# A nanobody against a MazG-like protein, mutation by mutation

The starting design is a 112-residue nanobody, modelled against a helical face of a MazG-like family protein from Carboxydocella.

Target sequence: MNKEDLLNETMASLAEYLPKLIAGCQKIAEQFHTADEASAMQLLPAAIEGLEWVITAVSELQKFGLLTEIDPSKLTMHFSELESALANRDYILLGDLLEYEIVPVLEEWLDN

Starting nanobody: EVQLVESGGGLVQAGGSLRLSCVASGIGSGIYDVAWYRQPPGNERDWVATINIGSTSYADSVKGRFTVSRDNAKNTLYLQMNSLEPEDTATYYCWDIFGDIWGQGTLVTVSS

Modelled complex:
């Protein structure tokens, strides 16, 4: 597989995965907000790994001049507060961060 | 929407190998965040392995013997099981983590 094919596959995977990650984050946020913390905590690790993957994919594509209008820091700026909320077991804040901070950034990226 | 169908279960002697398949279908059925679970007869479901978009992980009891892999062209997740032991006898399920969708299961029986 040559470099151009790899870049195209990464773009395609990103485009297909973003809606799934958004839906997952929204589901987890709803679970936190309705006191279903056990279910939310079961799904959260996959969502965190998905967020990390999306950051990495965007950054790699940008090295080759793609997606230059996207600013990955708009997403990563929330990670320390997400980690703190998790450490403090502040489940309402976790839901708020996912729904009102994380999801809107991902939705903006999907529209580009 | 997303449907998962496991296959490849059967009877195998201890020390043998078996490959299970989990085929996803339906709108939005790409394989990104999927786990294998197993339910031994008369017991609760136990986690076996997870494939997330960027990584894989395994339960200690199967590490080194079981391998998950993904074939995106076939929309299929595989569980390769080697060095099977009688305690691996169970119904094996795949689970779409964000969709919260389970397959119907495939039975693996390991005889001594």
């Amino acid at each position: 597989m040559n470099k151009e094919d790899l870049l195209n596959e990464t773009m395609a995977s990103l485009a297909e995965y973003l809606p799934k990650l958004i839906a997952g984050c929204q589901k987890i946020a709803e679970q936190f907000h309705t006191a279903d913390e056990a279910s939310a905590m079961q799904l959260l690790p996959a969502a965190i790994e998905g967020l990390e993957w999306v950051i990495t994919a965007v950054s790699e594509l940008q090295k080759f001049g793609l997606l230059t209008e996207i600013d990955p820091s708009k997403l990563t700026m929330h990670f320390s507060e997400l980690e703190s909320a998790l450490a403090n077991r502040d489940y309402i804040l976790l839901g708020d961060l996912l729904e009102y901070e994380i999801v809107p950034v991902l939705e903006e990226w999907l529209d580009n | 929407e997303v449907q998962l169908v496991e296959s490849g279960g059967g009877l195998v002697q201890a020390g043998g190998s078996l490959r299970l398949s989990c085929v996803a279908s339906g709108i939005g059925s790409g394989i990104y965040d999927v786990a294998w679970y197993r339910q031994p007869p008369g017991n609760e479901r136990d986690w076996v392995a997870t494939i997330n978009i960027g990584s894989t992980s395994y339960a200690d009891s199967v590490k080194g013997r079981f391998t998950v892999s993904r074939d995106n062209a076939k929309n299929t997740l595989y569980l390769q099981m080697n060095s099977l032991e009688p305690e691996d006898t169970a119904t094996y399920y795949c689970w779409d983590i964000f969709g919260d969708i389970w397959g119907q299961g495939t039975l693996v029986t390991v005889s001594s």

Numbering runs sequentially along each chain, without an antibody scheme. Every structure and outcome here comes from prediction, and none from a binding measurement.

In CDR1, the binder's Tyr32 and Asp33 hydrogen-bond to the target's Glu16 and Tyr17, and the Gly28 backbone to Lys20. In CDR2, Asn52 and Ser55 hydrogen-bond to the target's Glu49, while Ile53 rests on Tyr17 and Trp53. In CDR3, Trp95 lies against the target's Gln42 and Leu43, Asp100 pairs with Lys27, and Phe98 covers a largely nonpolar patch of Tyr17, Leu21, Gly24, Ala46 and Ala47.

Each step mutates the reference, meaning the best design so far, and is judged against it.

## Step 1: Position 30

Tryptophan in place of Gly30 probably leaves the binder holding the target less tightly. The glycine only grazes the target's Glu16 and Lys20. Tryptophan adds a backbone hydrogen bond to Lys20, but the binder's Ser55 loses its backbone bond to Glu49. The large ring seems to offer little beside these charged residues.

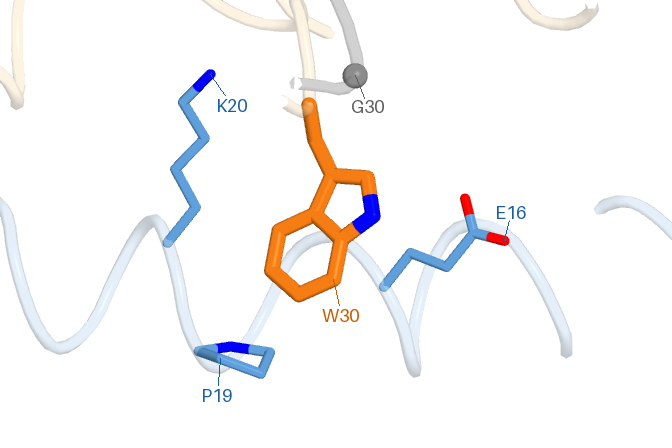
Tryptophan in place of Gly30 near the target's Glu16, Pro19 and Lys20, with the old side chain gray, the new one orange and target residues blue. Only one of the repeated predictions is pictured each time, with dashes for its possible hydrogen bonds; the text counts only contacts that most of the models share.

## Step 2: Positions 30 and 98

With asparagine in place of Gly30 and tyrosine in place of Phe98, predicted binding weakens. Asn30 hydrogen-bonds to the target's Lys20. Tyr98 bonds to Lys27 and the Ala47 backbone but no longer packs on Tyr17, Leu21 or the alanines, and the binder's Gly28, Ser55 and Asp100 each lose a polar contact. The hydroxyl may pull the ring off its patch, though neither mutation is isolated here.

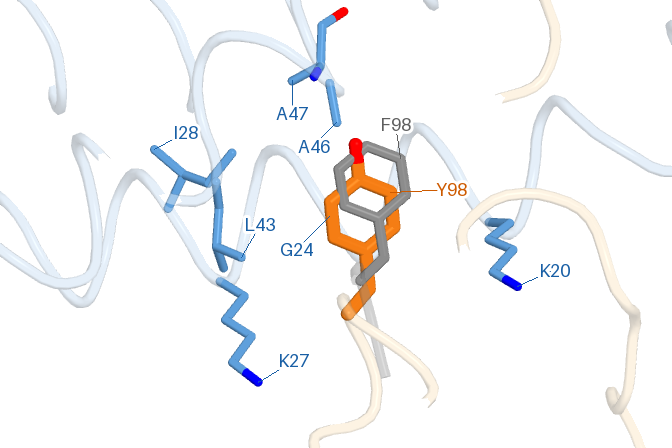
Tyrosine in place of Phe98, with the target's Lys20, Gly24, Lys27 and Ala47.

## Step 3: Position 98

The model estimates that glutamate in place of Phe98 sharply diminishes binding. The complex can no longer be placed reliably, so there are no new contacts to read. Presumably a carboxylate costs too much to strip of water and bury where the phenyl ring sits.

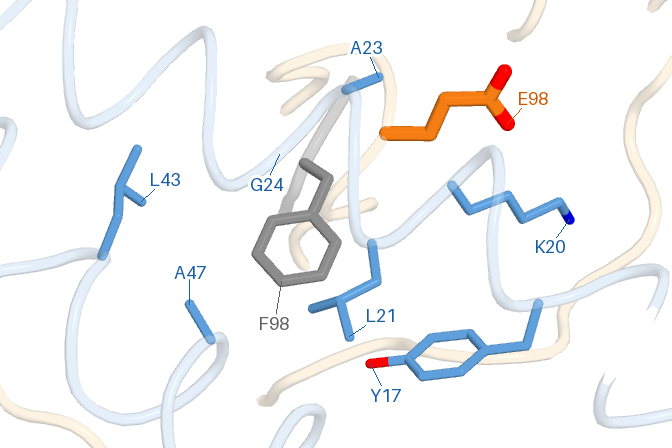
Glutamate in place of Phe98, with the target's Tyr17, Leu21, Gly24 and Ala47.

## Step 4: Position 98

Leucine in place of Phe98 likely tightens binding. It keeps the target's Leu21, Gly24, Ala46 and Ala47, giving up Tyr17. The binder's Asp33 gains contact with Ala46, while Asp100 loses its salt bridge to Lys27. A smaller, branched hydrophobe may fit this patch better than a flat ring. Leu98 enters the reference.

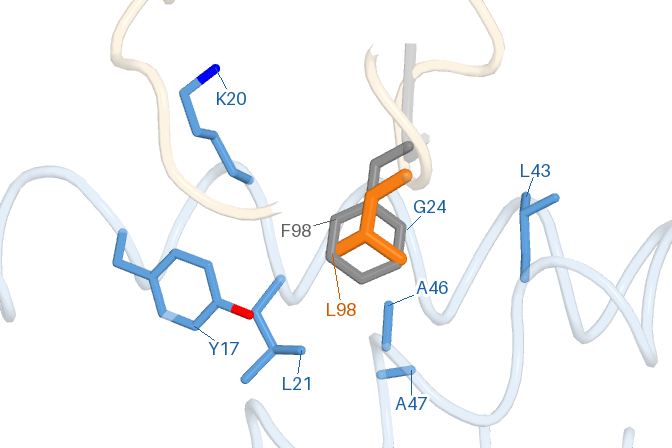
Leucine in place of Phe98, with the target's Tyr17, Leu21, Gly24, Ala46 and Ala47.

## Step 5: Positions 32 and 55

With histidine in place of Tyr32 and lysine in place of Ser55, computed binding falls steeply. His32 still touches the target's Glu16 and Tyr17 but lacks tyrosine's hydrogen bond to Glu16 and its packing on Lys20. Lys55 trades a hydrogen bond to Glu49 for a salt bridge. Elsewhere, the binder's Gly28 releases Lys20, Asp96 pairs with it, and Gly99 bonds to Lys27. The new ion pairs apparently cannot compensate, and either mutation could be responsible.

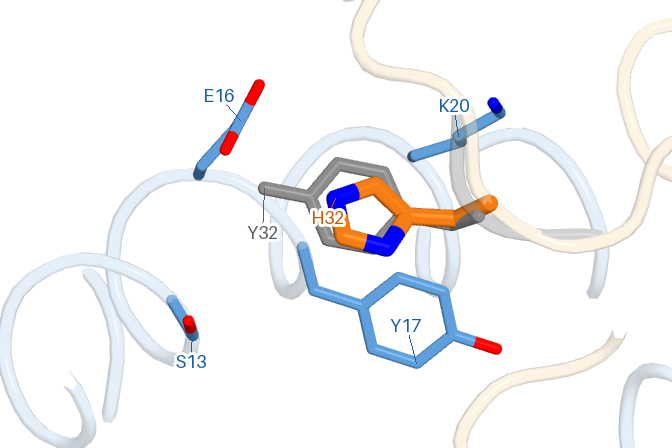
Histidine in place of Tyr32, with the target's Ser13, Glu16, Tyr17 and Lys20.

## Step 6: Positions 30 and 95

By the model's estimate, tryptophan in place of Gly30 and lysine in place of Trp95 greatly reduce binding. No trustworthy arrangement of the complex emerges. Trp30 was already unfavorable in step 1, and replacing the ring that covers the target's Gln42 and Leu43 with a charge plausibly compounds the damage.

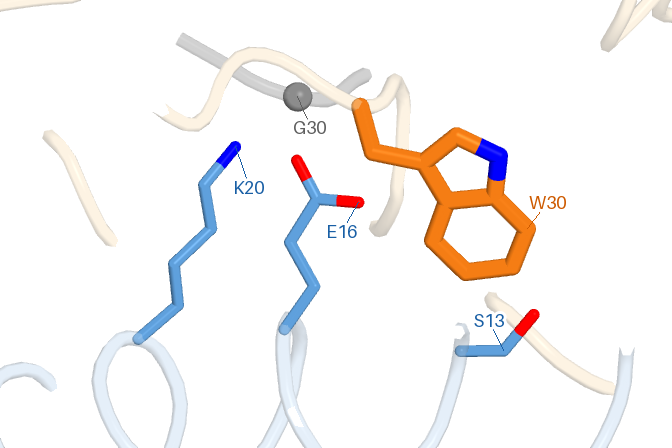
Tryptophan in place of Gly30, with the target's Ser13, Glu16 and Lys20.

## Step 7: Position 99

Serine in place of Gly99 probably makes the binder hold more tightly. Both residues merely brush the target's Lys27, so the contacts offer no explanation. Serine allows fewer backbone conformations and might steady CDR3. Ser99 is carried forward.

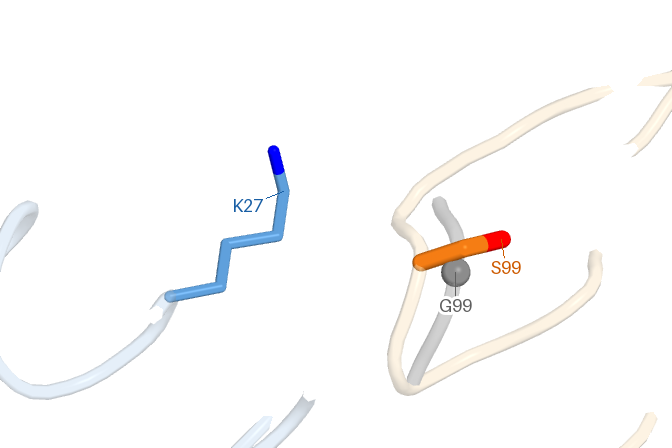
Serine in place of Gly99, beside the target's Lys27.

## Step 8: Positions 34 and 52

With alanine in place of Val34 and leucine in place of Asn52, predicted binding improves. Neither residue at 34 makes lasting contact with the target. In the reference, Asn52 only packs on the target's Glu49; leucine also reaches Ala46, a natural partner for a nonpolar side chain. The binder's Ile53 gains contact with Glu49, and Gly30 a backbone bond to Glu16. Credit belongs to the pair, and both stay.

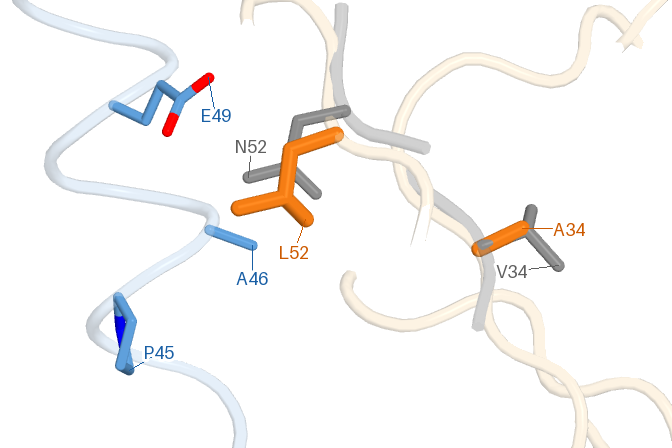
Leucine in place of Asn52 and alanine in place of Val34, with the target's Pro45, Ala46 and Glu49.

## Step 9: Position 30

The model suggests that asparagine in place of Gly30 leaves binding about the same. Like glycine, it hydrogen-bonds to the target's Glu16 and Lys20. The binder's Asp96 gains a salt bridge to Lys20, while Leu98 loses a contact it has by now made with Tyr17. These may cancel, and the reference keeps glycine.

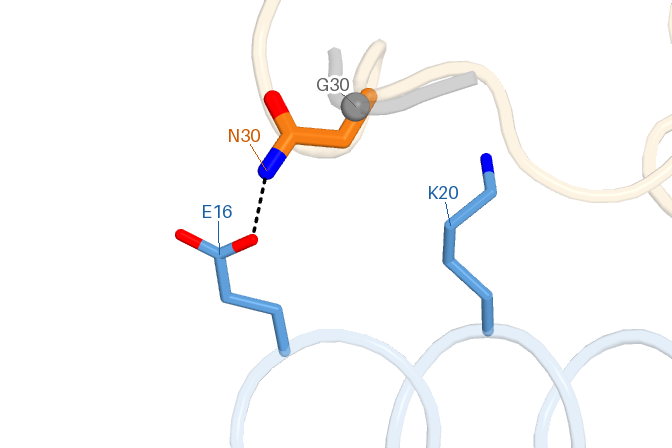
Asparagine in place of Gly30, with the target's Glu16 and Lys20.

## Step 10: Positions 28 and 52

Valine in place of Gly28 and methionine in place of Leu52 probably leave binding about as tight. Val28 loses the backbone bond to the target's Lys20, but the binder's Ser29 supplies one. Met52 covers Ala46 and Glu49 as leucine does, though Ile53 slips off Glu49. This looks like an even exchange, and the reference stands.

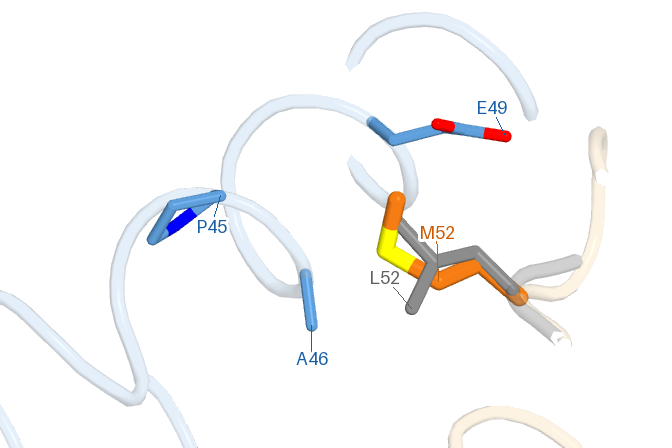
Methionine in place of Leu52, with the target's Pro45, Ala46 and Glu49.

## Step 11: Positions 28 and 30

With isoleucine in place of Gly28 and methionine in place of Gly30, modelled binding weakens. Ile28 loses hold of the target's Lys20, and Met30 keeps its backbone bond there but drops the one to Glu16. The binder's Asp96 pairs with Lys20, and Leu98 leaves Tyr17. Two bulky hydrophobes may suit this polar edge poorly.

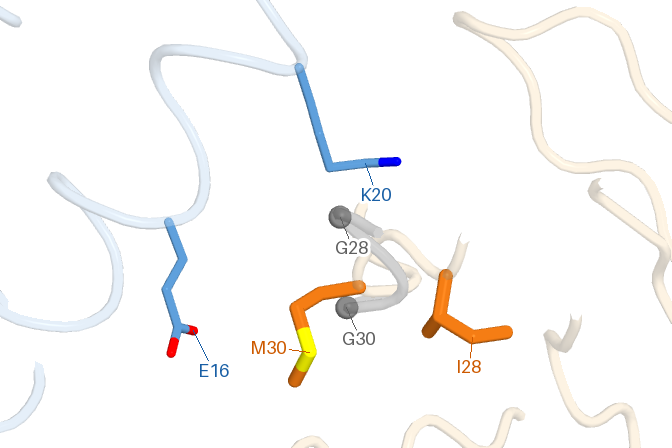
Methionine in place of Gly30 and isoleucine in place of Gly28, with the target's Glu16 and Lys20.

## Step 12: Positions 30 and 31

The model estimates that asparagine in place of Gly30 and leucine in place of Ile31 boost binding. Asn30 bonds to the target's Glu16 backbone and both bonds to and packs on Lys20. The binder's Asp96 and Leu98 also engage Lys20, Tyr32 trades Lys20 for Ser13, and Ile53 leaves Glu49. Position 31 makes no stable target contact either way, but since asparagine alone was neutral, Leu31 may help by shaping the loop. Both join the reference.

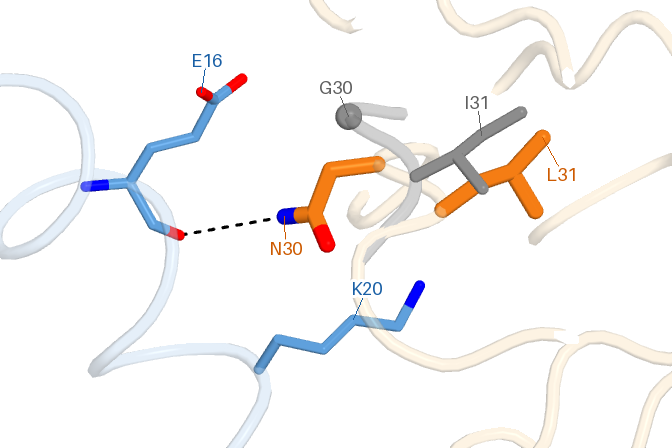
Asparagine in place of Gly30 and leucine in place of Ile31, with the target's Glu16 and Lys20.

## Step 13: Position 98

Phenylalanine in place of Leu98 likely loosens binding. It touches the same target residues as leucine, while the binder's Asp100 loses its packing on Leu43. This agrees with step 4 and points to shape, since both side chains are hydrophobic.

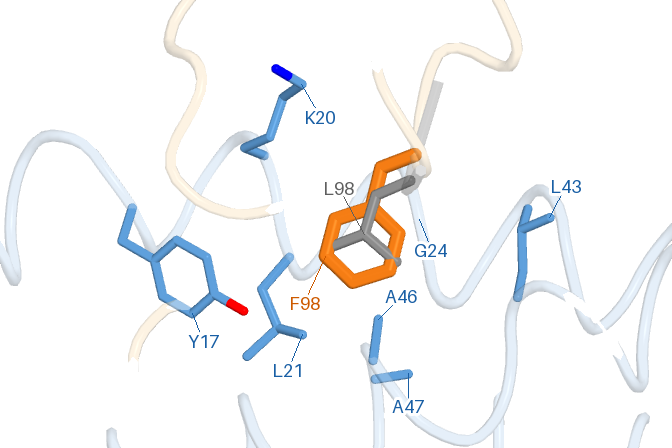
Phenylalanine in place of Leu98, with the target's Tyr17, Leu21, Gly24 and Leu43.

## Step 14: Positions 52 and 97

With arginine in place of Leu52 and glutamate in place of Ile97, predicted binding drops sharply. Arg52 adds contact with the target's Pro45 and a salt bridge to Glu49, but Glu97 keeps only Ala46, losing Leu43. The binder's Leu98 also leaves Leu21, and Asn30 and Tyr32 lose contacts with Glu16 and Ser13. Putting charges on nonpolar surface is a plausible cause, though their shares cannot be separated.

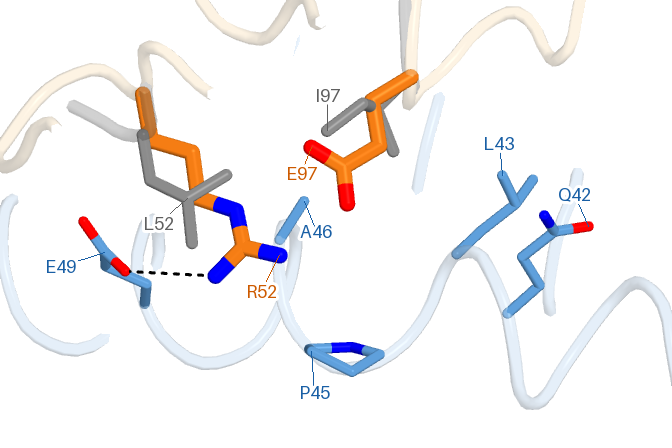
Arginine in place of Leu52 and glutamate in place of Ile97, with the target's Leu43, Pro45, Ala46 and Glu49.

## Step 15: Positions 30 and 98

In the model, glycine in place of Asn30 and phenylalanine in place of Leu98 cut binding severely. Both positions stop packing on the target's Lys20, and position 30 loses its bond to Glu16. The binder's Tyr32 leaves Ser13, and Asp100 leaves Lys27 and Leu43. Phenylalanine alone cost less, suggesting that Asn30 contributes now that Leu31 sits beside it.

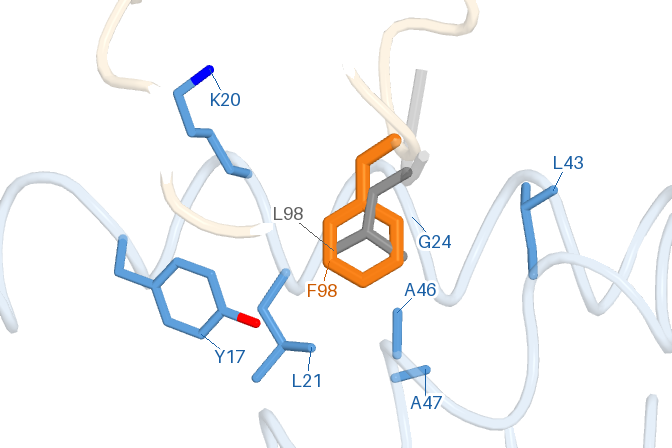
Phenylalanine in place of Leu98, with the target's Tyr17, Lys20, Leu21 and Leu43.

## Step 16: Position 97

Leucine in place of Ile97 probably leaves the binder holding far less tightly. Like glutamate, it keeps the target's Ala46 but loses Leu43. The binder's Leu98 slips off Ala47, and Gly28 and Asn30 lose bonds to Lys20 and Glu16, despite new contacts from Asn30 to Lys20 and Ile53 to Glu49. These side chains are isomers, so isoleucine's branching near the backbone seems to matter.

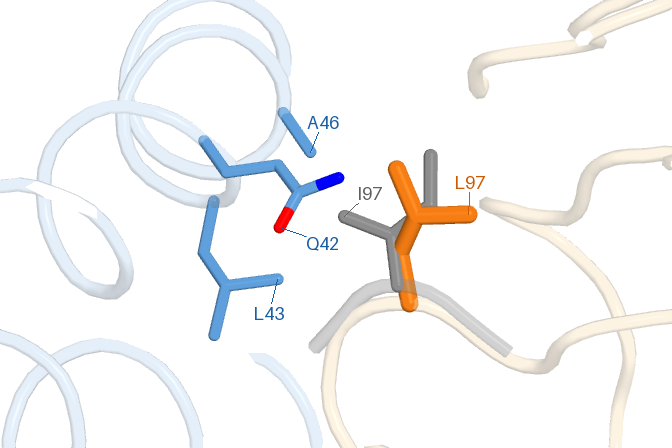
Leucine in place of Ile97, with the target's Gln42, Leu43 and Ala46.

## Step 17: Positions 32 and 52

With phenylalanine in place of Tyr32 and glycine in place of Leu52, computed binding declines. Lacking the hydroxyl, Phe32 loses the hydrogen bond to the target's Glu16, along with contact with Ser13. Gly52 uncovers Ala46 and hardly reaches Glu49. The binder's Asp33 stops packing on Tyr17 and lies near Glu49, a like charge, while Asn30 loosens its hold. Either mutation could account for the decline.

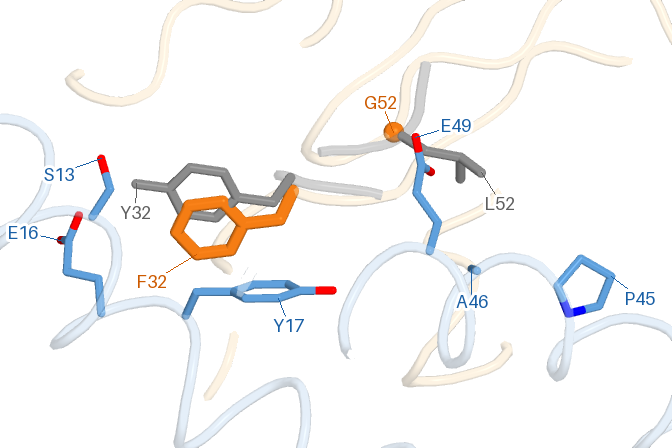
Phenylalanine in place of Tyr32 and glycine in place of Leu52, with the target's Glu16, Tyr17, Ala46 and Glu49.

## Step 18: Position 99

The model estimates that glutamate in place of Ser99 diminishes binding. Where serine skims the target's Lys27, glutamate leans on Lys20 without forming a salt bridge. The binder's Asn30 loses its Glu16 bond and Asp100 leaves Lys27, so the longer, charged side chain may disturb its surroundings.

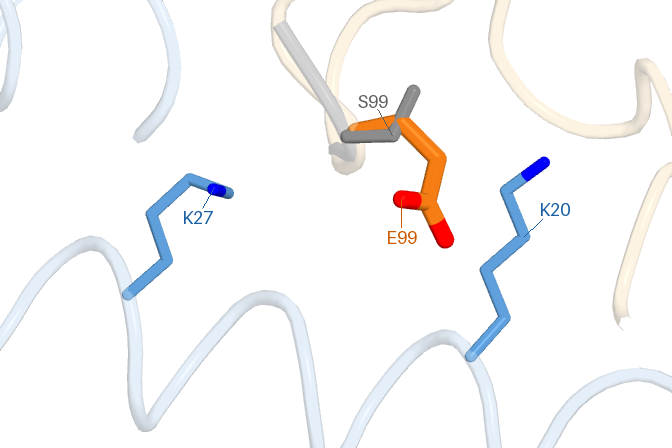
Glutamate in place of Ser99, with the target's Lys20 and Lys27.

## Step 19: Positions 98 and 99

Phenylalanine in place of Leu98 and aspartate in place of Ser99 probably weaken binding. Asp99 forms a salt bridge with the target's Lys20, and Asn30 adds a hydrogen bond there. However, Phe98 misses Tyr17, and the binder's Gly28, Asn30 and Asp100 lose contacts with Lys20, Glu16 and Leu43, respectively. The ion pair evidently does not rescue phenylalanine.

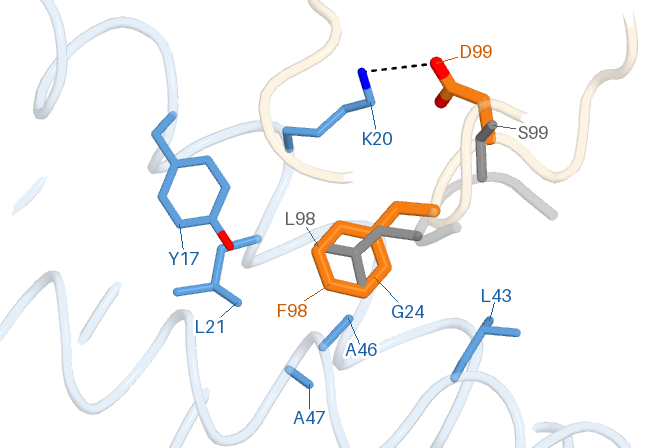
Phenylalanine in place of Leu98 and aspartate in place of Ser99, with the target's Tyr17, Lys20, Leu21 and Leu43.

## The resulting design

The best design is the one from step 12, carrying Asn30, Leu31, Ala34, Leu52, Leu98 and Ser99. It is predicted to bind far better than the start, with a confidently modelled interface.

Final nanobody: EVQLVESGGGLVQAGGSLRLSCVASGIGSNLYDAAWYRQPPGNERDWVATILIGSTSYADSVKGRFTVSRDNAKNTLYLQMNSLEPEDTATYYCWDILSDIWGQGTLVTVSS

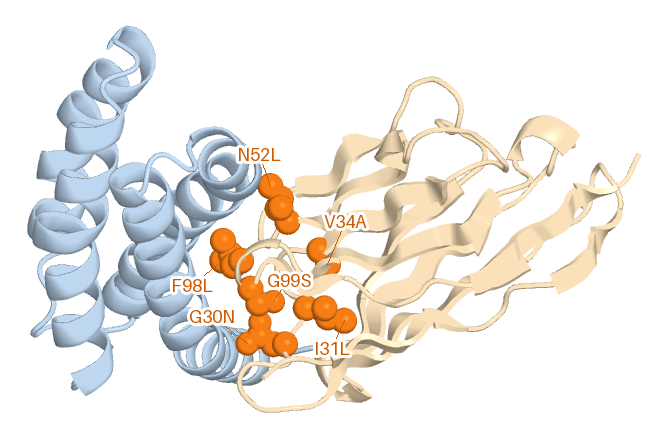
The final complex, with the target pale blue, the binder pale orange and side chains that differ from the start as orange spheres.

## What this target wants

The predictions favor a precisely shaped hydrophobic center. The binder's position 98 prefers leucine against the target's Tyr17, Leu21, Gly24, Ala46 and Ala47, and position 97 prefers isoleucine against Leu43 and Ala46. Trp95 and Ile53 flank this center, and leucine or perhaps methionine at 52 covers Ala46 and Glu49.

Around it, the favored contacts are polar: Asn30, paired with Leu31, at the target's Glu16 and Lys20, Tyr32 at Glu16, Asp33 at Tyr17, and Ser55 at Glu49. Small, neutral serine suits position 99. Several of these preferences rest on paired mutations, and Asp33 and Ile53 are never varied.

The predictions discourage rings or a negative charge at 98, even a conservative swap at 97, bulky hydrophobes at 30 and acids at 99. They also caution against chasing salt bridges: every design that puts a new charge at 52, 55 or 99 fares worse, even when the ion pair forms.